# Side-chain swaps in a nanobody designed against a fimbrial protein

The target is a fimbrial protein from Enterobacteriaceae, or possibly one domain of it.

Target sequence: MNFGKIPVADFSTTQGTAAAGHKVTKTVQVKCTGMLDENIVYSTFNADPVDSSANMMKVLGNDDVGIMIYDKWDRMVKVTGGKMDMDMGVNNGGAETNSLTFSAAPASATGARPQPGTFEAYATITLEITN

Starting nanobody, numbered sequentially like the target: QVQLVESGGGLVQAGGSLRLSCAASGRSIKRYVMGWFRQAPGKEREFVAAIFRVDGSTYYADSVKGRFTISRDNAKNTVYLQMNSLKPEDTAVYYCAAMKPGSPDLTSPSSYAYWGQGTQVTVSS

Backbone model:
């Protein structure tokens, strides 16, 4: 997932407000087997949070930058174990292709506009199958 | 393919309460975002409420917020709409619906693939 080039001026001076026009959406497909009708799939998102907010993940290389995560319904996802809904595909003999759609957007972590430079971050997405 | 059948509609006085049920068969409702819509004569079908499948959170149209409650019982494969403090403007045919996979818009009827036949609710003055 790559934001590309983000002008510093596109960062809000309001902490936690997504940088205008820099939301990136990703869809990941997951092939599941042995699925029963009563089984559902969802995922959880885990990353290192910004100290002041569980709704924003830290980045490497810039203390003023954080990353906001949104589910397919455009609702904010807590980066400390927040649940994300998935689209369940057609079940063919227990096999389904299910998909996760989520968005990420850079934001000011501190209310300051960040200095120029590169940043990167890492997260774990865990897939859950339940009854 | 899931089949939906609404029940519990009827005539009620303003200020009264009514509970709608939506019995599902063919598929488990926990696989879907489930919603309630309503349609008054001469009007378009209007979003009322939805319940998300994963976290069980709910979303309501402003006109019913605080008065209506959507819930689900996955073991009975049934969705409910508890309607309190009913007003004459709540008079409509109420429909239960199940969302299409991959739909982005919770409140649009076009996001929903499966519909019940509807149940009439009439609120008198």
């Amino acid at each position: 997932m790559n934001f590309g080039k983000i002008p510093v001026a596109d960062f809000s001076t309001t902490q936690g407000t997504a940088a205008a026009g820099h939301k990136v959406t990703k869809t990941v497909q997951v092939k599941c087997t042995g699925m029963l009708d009563e089984n559902i799939v969802y995922s959880t998102f885990n990353a290192d949070p910004v100290d002041s907010s569980a709704n924003m993940m830290k980045v490497l290389g810039n203390d003023d930058v954080g990353i906001m995560i949104y589910d397919k319904w455009d609702r904010m996802v807590k980066v400390t174990g927040g649940k994300m809904d998935m689209d369940m595909g057609v079940n063919n003999g227990g096999a389904e292709t299910n998909s996760l759609t989520f968005s990420a957007a850079p934001a000011s972590a501190t209310g300051a506009r960040p200095q120029p430079g590169t940043f990167e971050a890492y997260a774990t997405i865990t897939l859950e199958i339940t009854n | 393919q899931v089949q939906l059948v609404e029940s519990g509609g009827g005539l009620v006085q303003a200020g009264g309460s009514l509970r709608l049920s939506c019995a599902a068969s063919g598929r488990s409702i926990k696989r879907y975002v489930m919603g309630w819509f309503r349609q008054a004569p001469g009007k378009e079908r209007e979003f009322v409420a939805a319940i998300f499948r994963v976290d069980g959170s709910t979303y309501y149209a402003d006109s019913v917020k605080g008065r209506f409650t959507i819930s689900r019982d996955n073991a009975k494969n049934t969705v409910y709409l508890q309607m309190n403090s009913l007003k004459p403007e709540d008079t409509a045919v109420y429909y239960c619906a199940a969302m299409k996979p991959g739909s982005p818009d919770l409140t649009s009827p076009s996001s929903y693939a499966y519909w019940g036949q509807g149940t009439q609710v009439t609120v008198s003055s």

All structures and binding effects described here are computed predictions, and none has been measured.

## CDR1 and the neighbouring CDR2 contacts

The first variant, Lys30→Ser/Val54→Ile, scores above the starting design and becomes the reference, the best design so far. In CDR1, Ser30 keeps the lysine's hydrogen bond to the backbone of target Glu38 and its contact with Ile40, but no longer reaches Asn131. In CDR2, Ile54 lies against target Tyr42, Lys83 and Asp85 as valine did, and extends to Met84. The binder's Arg31 also gains a salt bridge to target Asp37. The larger hydrophobic side chain may fill its site better, although neither swap can be credited alone.

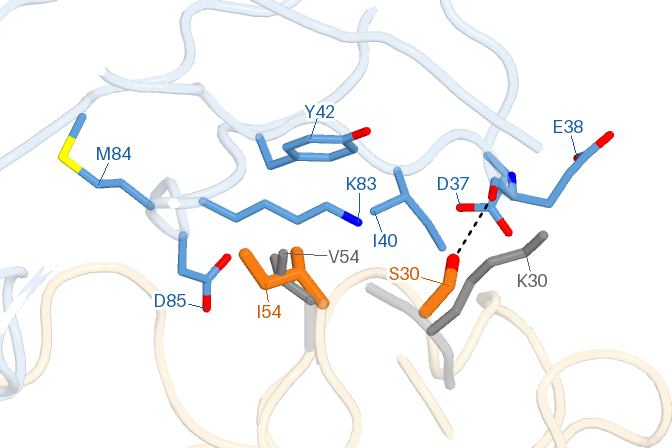
Lys30→Ser/Val54→Ile beside target Glu38, Ile40, Tyr42 and Met84, with old side chains in gray, new ones in orange and target residues in blue. The close-ups each come from a single predicted structure, whose polar contacts are dashed; the text counts only contacts that most of the models share.

Ser28→Gly is predicted to be strongly deleterious. Ser28, in CDR1, rests against target Asp37 and Glu38 and hydrogen-bonds to Asp37 through its own backbone, whereas glycine makes no lasting contact. The binder's Ser30 loses its contacts too, and Arg31 its bridge to Asp37. Since glycine could in principle make the same backbone bond, its flexibility probably unsettles the loop.

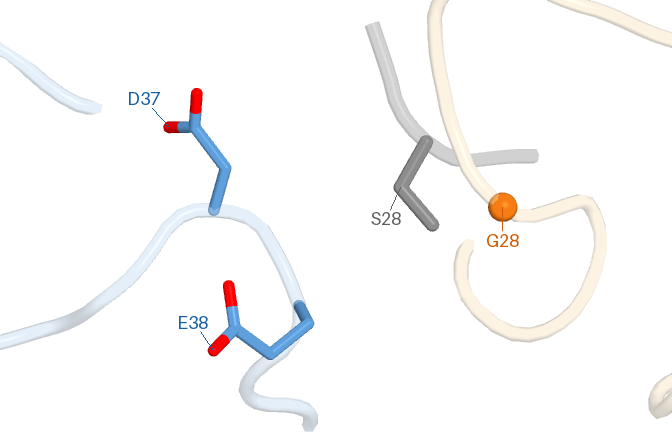
Ser28→Gly beside target Asp37 and Glu38.

Arg31→Lys/Asp55→Glu conserves both charges and scores below the reference. In CDR1, Arg31 pairs with target Asp37 and Glu96 and hydrogen-bonds to the backbone of Asp37 and Gly89. Lysine keeps the Glu96 bridge and the Asp37 backbone bond, but loses the Asp37 bridge and trades Gly89 for Asn39. In CDR2, the longer Glu55 abandons aspartate's salt bridge with target Arg75 and lies against Lys83. Either loss could be responsible, suggesting that side-chain geometry matters as well as charge.

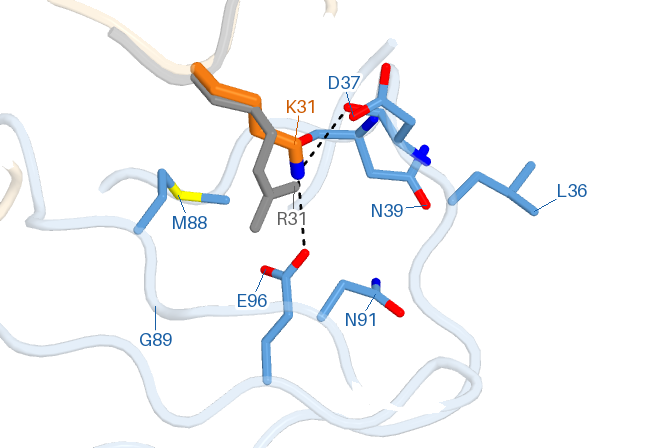
Arg31→Lys among target Asp37, Asn39, Met88, Gly89 and Glu96.

With Ser28→Thr/Phe52→Ile, the nanobody is much less likely to bind, by the model. Thr28 only grazes target Asp37 and Glu38, and the binder's Arg31 lets go of target Met88 and Gly89. In CDR2, Ile52 retains phenylalanine's contact with target Trp73 but exchanges Arg75 for Asp85. Both new residues branch next to the backbone, which may distort their loops. The failure of glycine at 28 makes that position a plausible cause without clearing position 52.

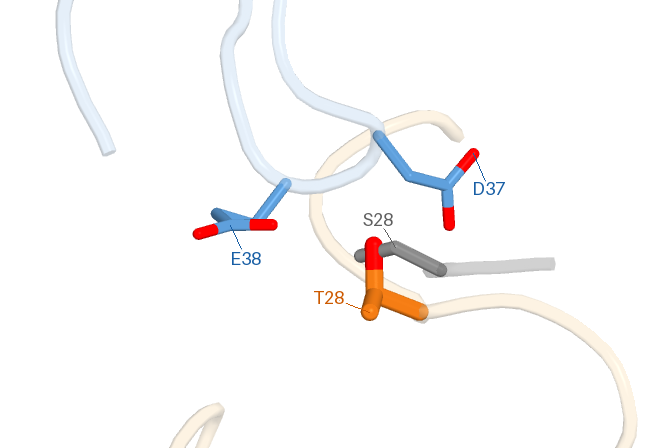
Ser28→Thr beside target Asp37 and Glu38.

## CDR3 and CDR2 around target Trp73 and Tyr42

Pro104→Arg is predicted to boost binding, and the variant becomes the reference. This CDR3 proline hardly reaches target Trp73. Arginine lies along Lys72 and Trp73, hydrogen-bonds to the Lys72 backbone and forms a salt bridge with Asp87. These additions apparently outweigh the nearby positive charge of Lys72. Because the swap is made alone, the gain belongs to position 104.

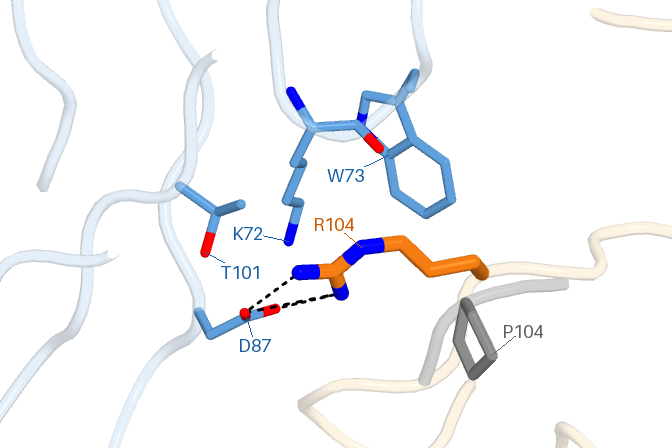
Pro104→Arg near target Lys72, Trp73 and Asp87.

Phe52→Trp/Asp55→Leu scores far below the reference. Phe52 had leaned on target Trp73 and Arg75, and Asp55 had paired with Arg75. The variant cannot be placed reliably on the target, so its contacts offer no explanation. Leucine cannot form the salt bridge, and tryptophan may be too bulky, but their separate effects are unknown.

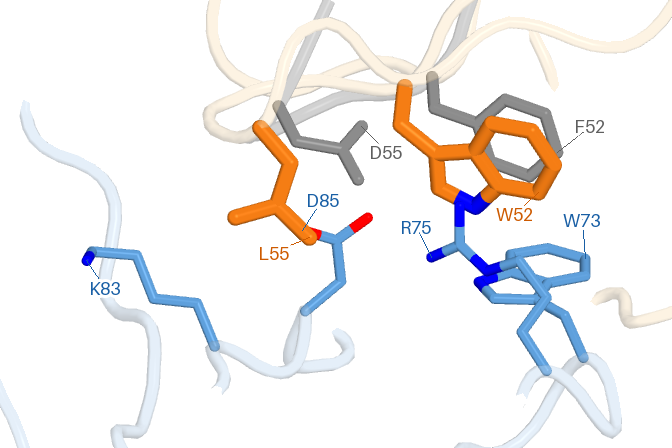
Phe52→Trp/Asp55→Leu with target Trp73, Arg75, Lys83 and Asp85.

A large predicted drop in binding follows Ile54→Glu/Gly102→Lys. Glu54 still touches target Tyr42 and Asp85, but brings a negative charge close to Asp71 and Asp85. It pairs with target Arg75 while the binder's Asp55 loses that partner, so one bridge merely replaces another. In CDR3, Lys102 touches target Asp87 without the backbone hydrogen bond that glycine made, and forms no salt bridge in return. Repulsion at 54 and the lost bond at 102 are both credible causes.

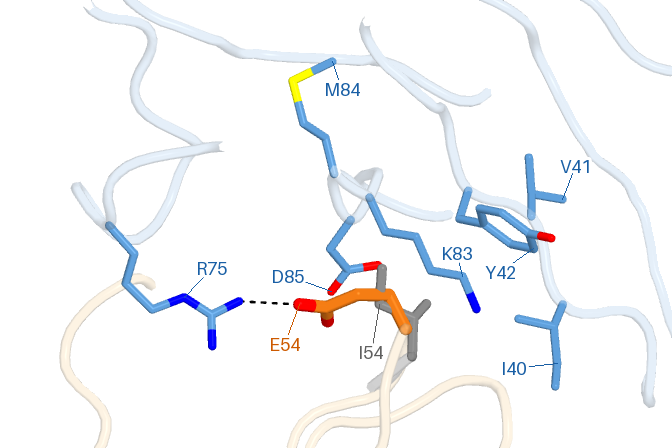
Ile54→Glu near target Tyr42, Arg75 and Asp85.

Ile54→Arg/Arg104→Trp is predicted to be severely deleterious. No dependable binding pose emerges, so the reasons must be inferred from what is removed. Position 54 gives up a compact hydrophobic group against target Tyr42, and position 104 gives up the charge that paired with target Asp87. Both charge signs at 54 have now fared poorly, though each in the company of another swap.

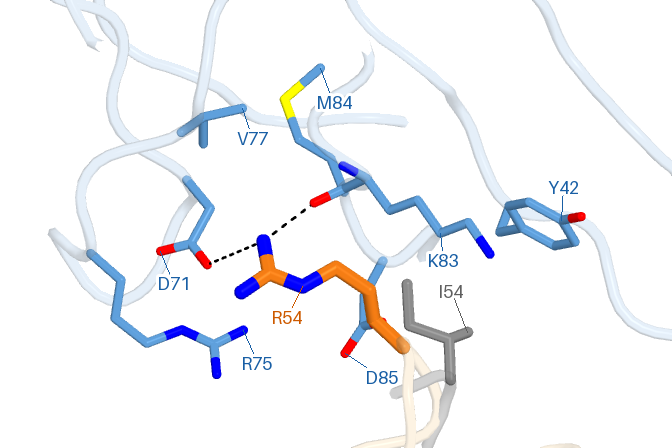
Ile54→Arg near target Tyr42, Asp71, Arg75 and Asp85.

The variant Arg27→Lys/Phe52→Leu is more likely to bind, by the model, and takes over as the reference. In CDR1, Arg27 had a salt bridge to target Asp37, which lysine scarcely approaches. Leu52 stays against target Trp73 but drops phenylalanine's contact with Arg75. Contacts are only lost, so they do not explain the gain, and neither swap is isolated. The result does suggest that the bridge from 27 and the aromatic ring at 52 are dispensable.

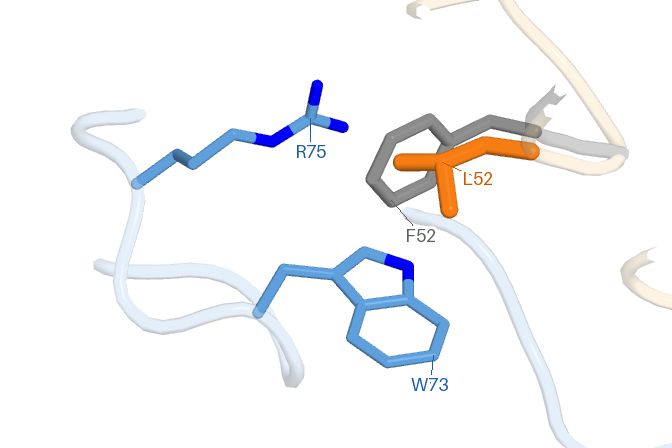
Phe52→Leu beside target Trp73 and Arg75.

## The Asp37 loop and the Lys72–Arg75 segment of the target

Arg31→Phe is predicted to diminish binding sharply. The ring still touches target Asp37, but cannot reproduce arginine's salt bridges to Asp37 and Glu96 or its hydrogen bonds to the target backbone, and the Met88 contact disappears. The binder's Ser28 and Ser30 also lose their hydrogen bonds. Together with the lysine variant, this single swap suggests that the broad, charged guanidinium group anchors CDR1 in an acidic site.

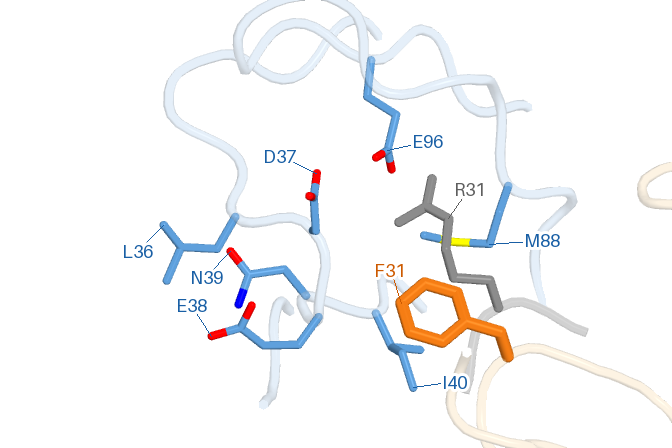
Arg31→Phe among target Asp37, Met88 and Glu96.

Ser57→Arg/Arg104→Asn falls far below the reference in score. In CDR2, Ser57 had hydrogen-bonded to target Arg75. Arginine pairs with target Asp71 instead, while the binder's Tyr59 picks up a hydrogen bond to Arg75. Asn104 hydrogen-bonds to target Lys72 but loses the Asp87 bridge. Elsewhere, the binder's Arg31 loses its bridge to target Asp37, and Val33 leaves target Trp73. The new polar contacts appear insufficient to repay these scattered losses.

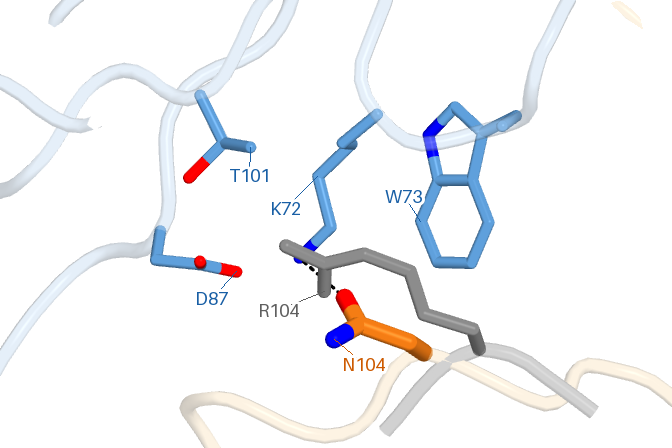
Arg104→Asn, made together with Ser57→Arg, near target Lys72, Trp73 and Asp87.

Tyr59→Trp/Arg104→Asn is predicted to be deleterious. In CDR2, tryptophan settles against target Arg75, which tyrosine only brushed. Asn104 makes little contact with target Lys72 or Trp73 and again lacks the Asp87 bridge, although the backbone of the binder's Ser103 now bonds to Lys72. The swap shared with the previous variant points to the loss of Arg104 as a cost. The milder decline here may mean that Arg57 added harm or that Trp59 partly compensates.

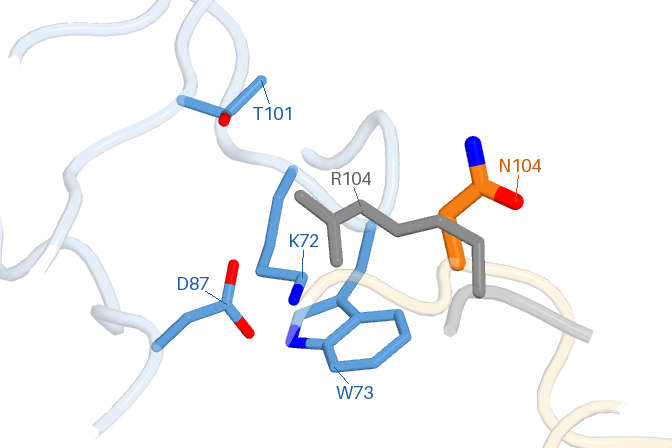
Arg104→Asn, made together with Tyr59→Trp, near target Lys72, Trp73 and Asp87.

Leu52→Pro makes the design far less likely to bind, by the model. Proline touches target Trp73 just as leucine does, and the main losses occur in CDR1, where Ser28 releases target Asp37 and Arg31 loses its bridge to the same residue. The binder's Arg53 also comes near the like charge of target Lys72. Proline restricts the backbone and lacks an amide hydrogen, so it may reshape CDR2 and shift how the whole nanobody sits.

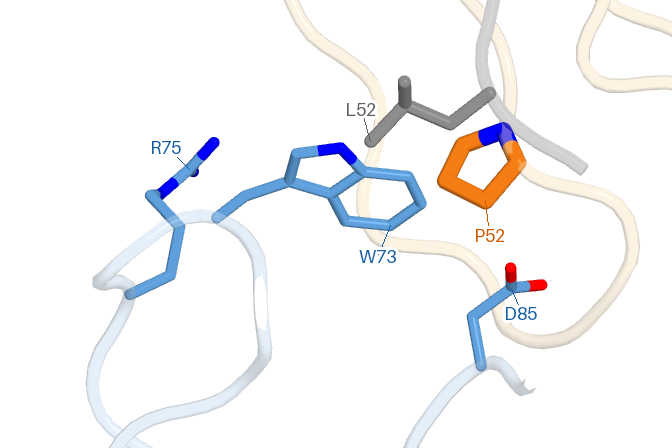
Leu52→Pro near target Trp73, Arg75 and Asp85.

Ser30→Val is predicted to be neutral, and the reference keeps its serine. Valine gives up the hydrogen bond to the backbone of target Glu38 but fits against Glu38 and Ile40, while the binder's Arg53 gains a bond to the backbone of target Met86. The serine hydroxyl thus seems replaceable, perhaps because nonpolar contact makes up for it.

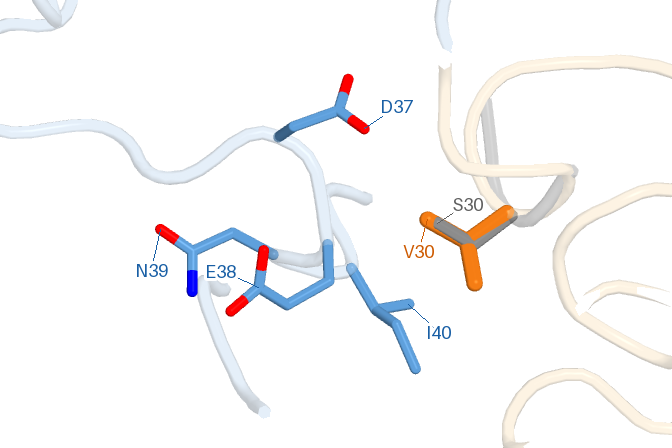
Ser30→Val beside target Glu38 and Ile40.

Leu52→Tyr/Ile54→Ala scores far below the reference. Tyr52 touches target Trp73 and regains the Arg75 contact that phenylalanine once had. Ala54 still meets target Tyr42 and Asp85, though with much less side chain to bury, and the binder's Arg31 loses its bond to the backbone of target Asp37. These changes hardly account for so large a drop. An underfilled site at 54 or crowding at 52 would each fit the earlier variants.

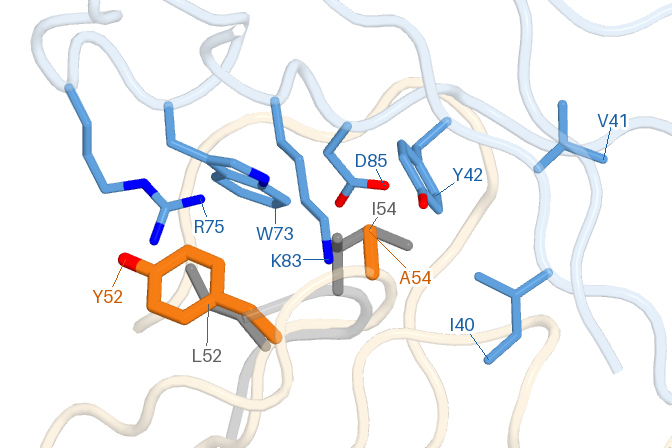
Leu52→Tyr/Ile54→Ala with target Tyr42, Trp73, Arg75 and Asp85.

## What the target favors

The best design carries Arg27→Lys/Lys30→Ser/Phe52→Leu/Val54→Ile/Pro104→Arg. It scores far above the starting nanobody, and its interface is predicted with confidence.

Final sequence: QVQLVESGGGLVQAGGSLRLSCAASGKSISRYVMGWFRQAPGKEREFVAAILRIDGSTYYADSVKGRFTISRDNAKNTVYLQMNSLKPEDTAVYYCAAMKPGSRDLTSPSSYAYWGQGTQVTVSS

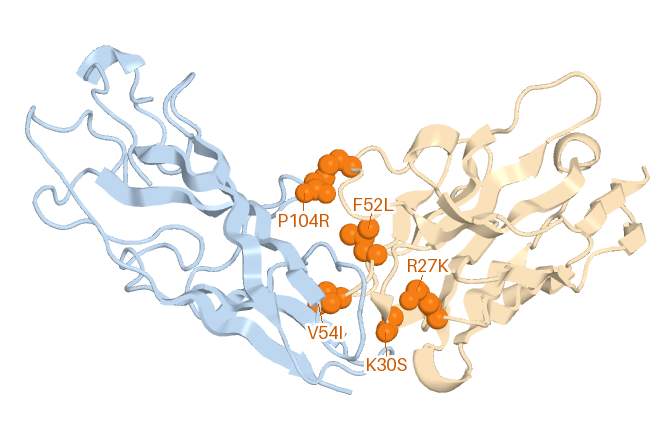
The final complex, with the target in pale blue, the binder in pale orange and the side chains that differ from the start as orange spheres.

The predictions favor arginines facing the target's acidic residues. The binder's Arg31 engages Asp37 and Glu96, and its Arg104 reaches Asp87, both supported by single swaps. Its Arg53, never varied, pairs with target Asp85. Small residues complete the polar contacts, with the binder's Ser28 at target Asp37, Asp55 and Ser57 at target Arg75, and Gly102 at target Asp87.

The nonpolar contacts appear to suit medium-sized aliphatic side chains. The binder's Leu52 joins Val33, Met99 and Leu106 around target Trp73, and its Ile54 rests on target Tyr42. There is latitude at binder position 30, where serine and valine score alike, and position 27 does not seem to need a salt bridge.

The clearest choices to avoid in the binder are glycine at 28, phenylalanine at 31 and proline at 52. Evidence from paired swaps also weighs, less firmly, against threonine at 28, lysine at 31, isoleucine or larger aromatics at 52, charge or alanine at 54, and replacing Asp55, Ser57, Gly102 or Arg104. Above all, the predictions favor swaps that leave CDR1 seated on target Asp37, since a new contact elsewhere seldom appears to repay disturbing it.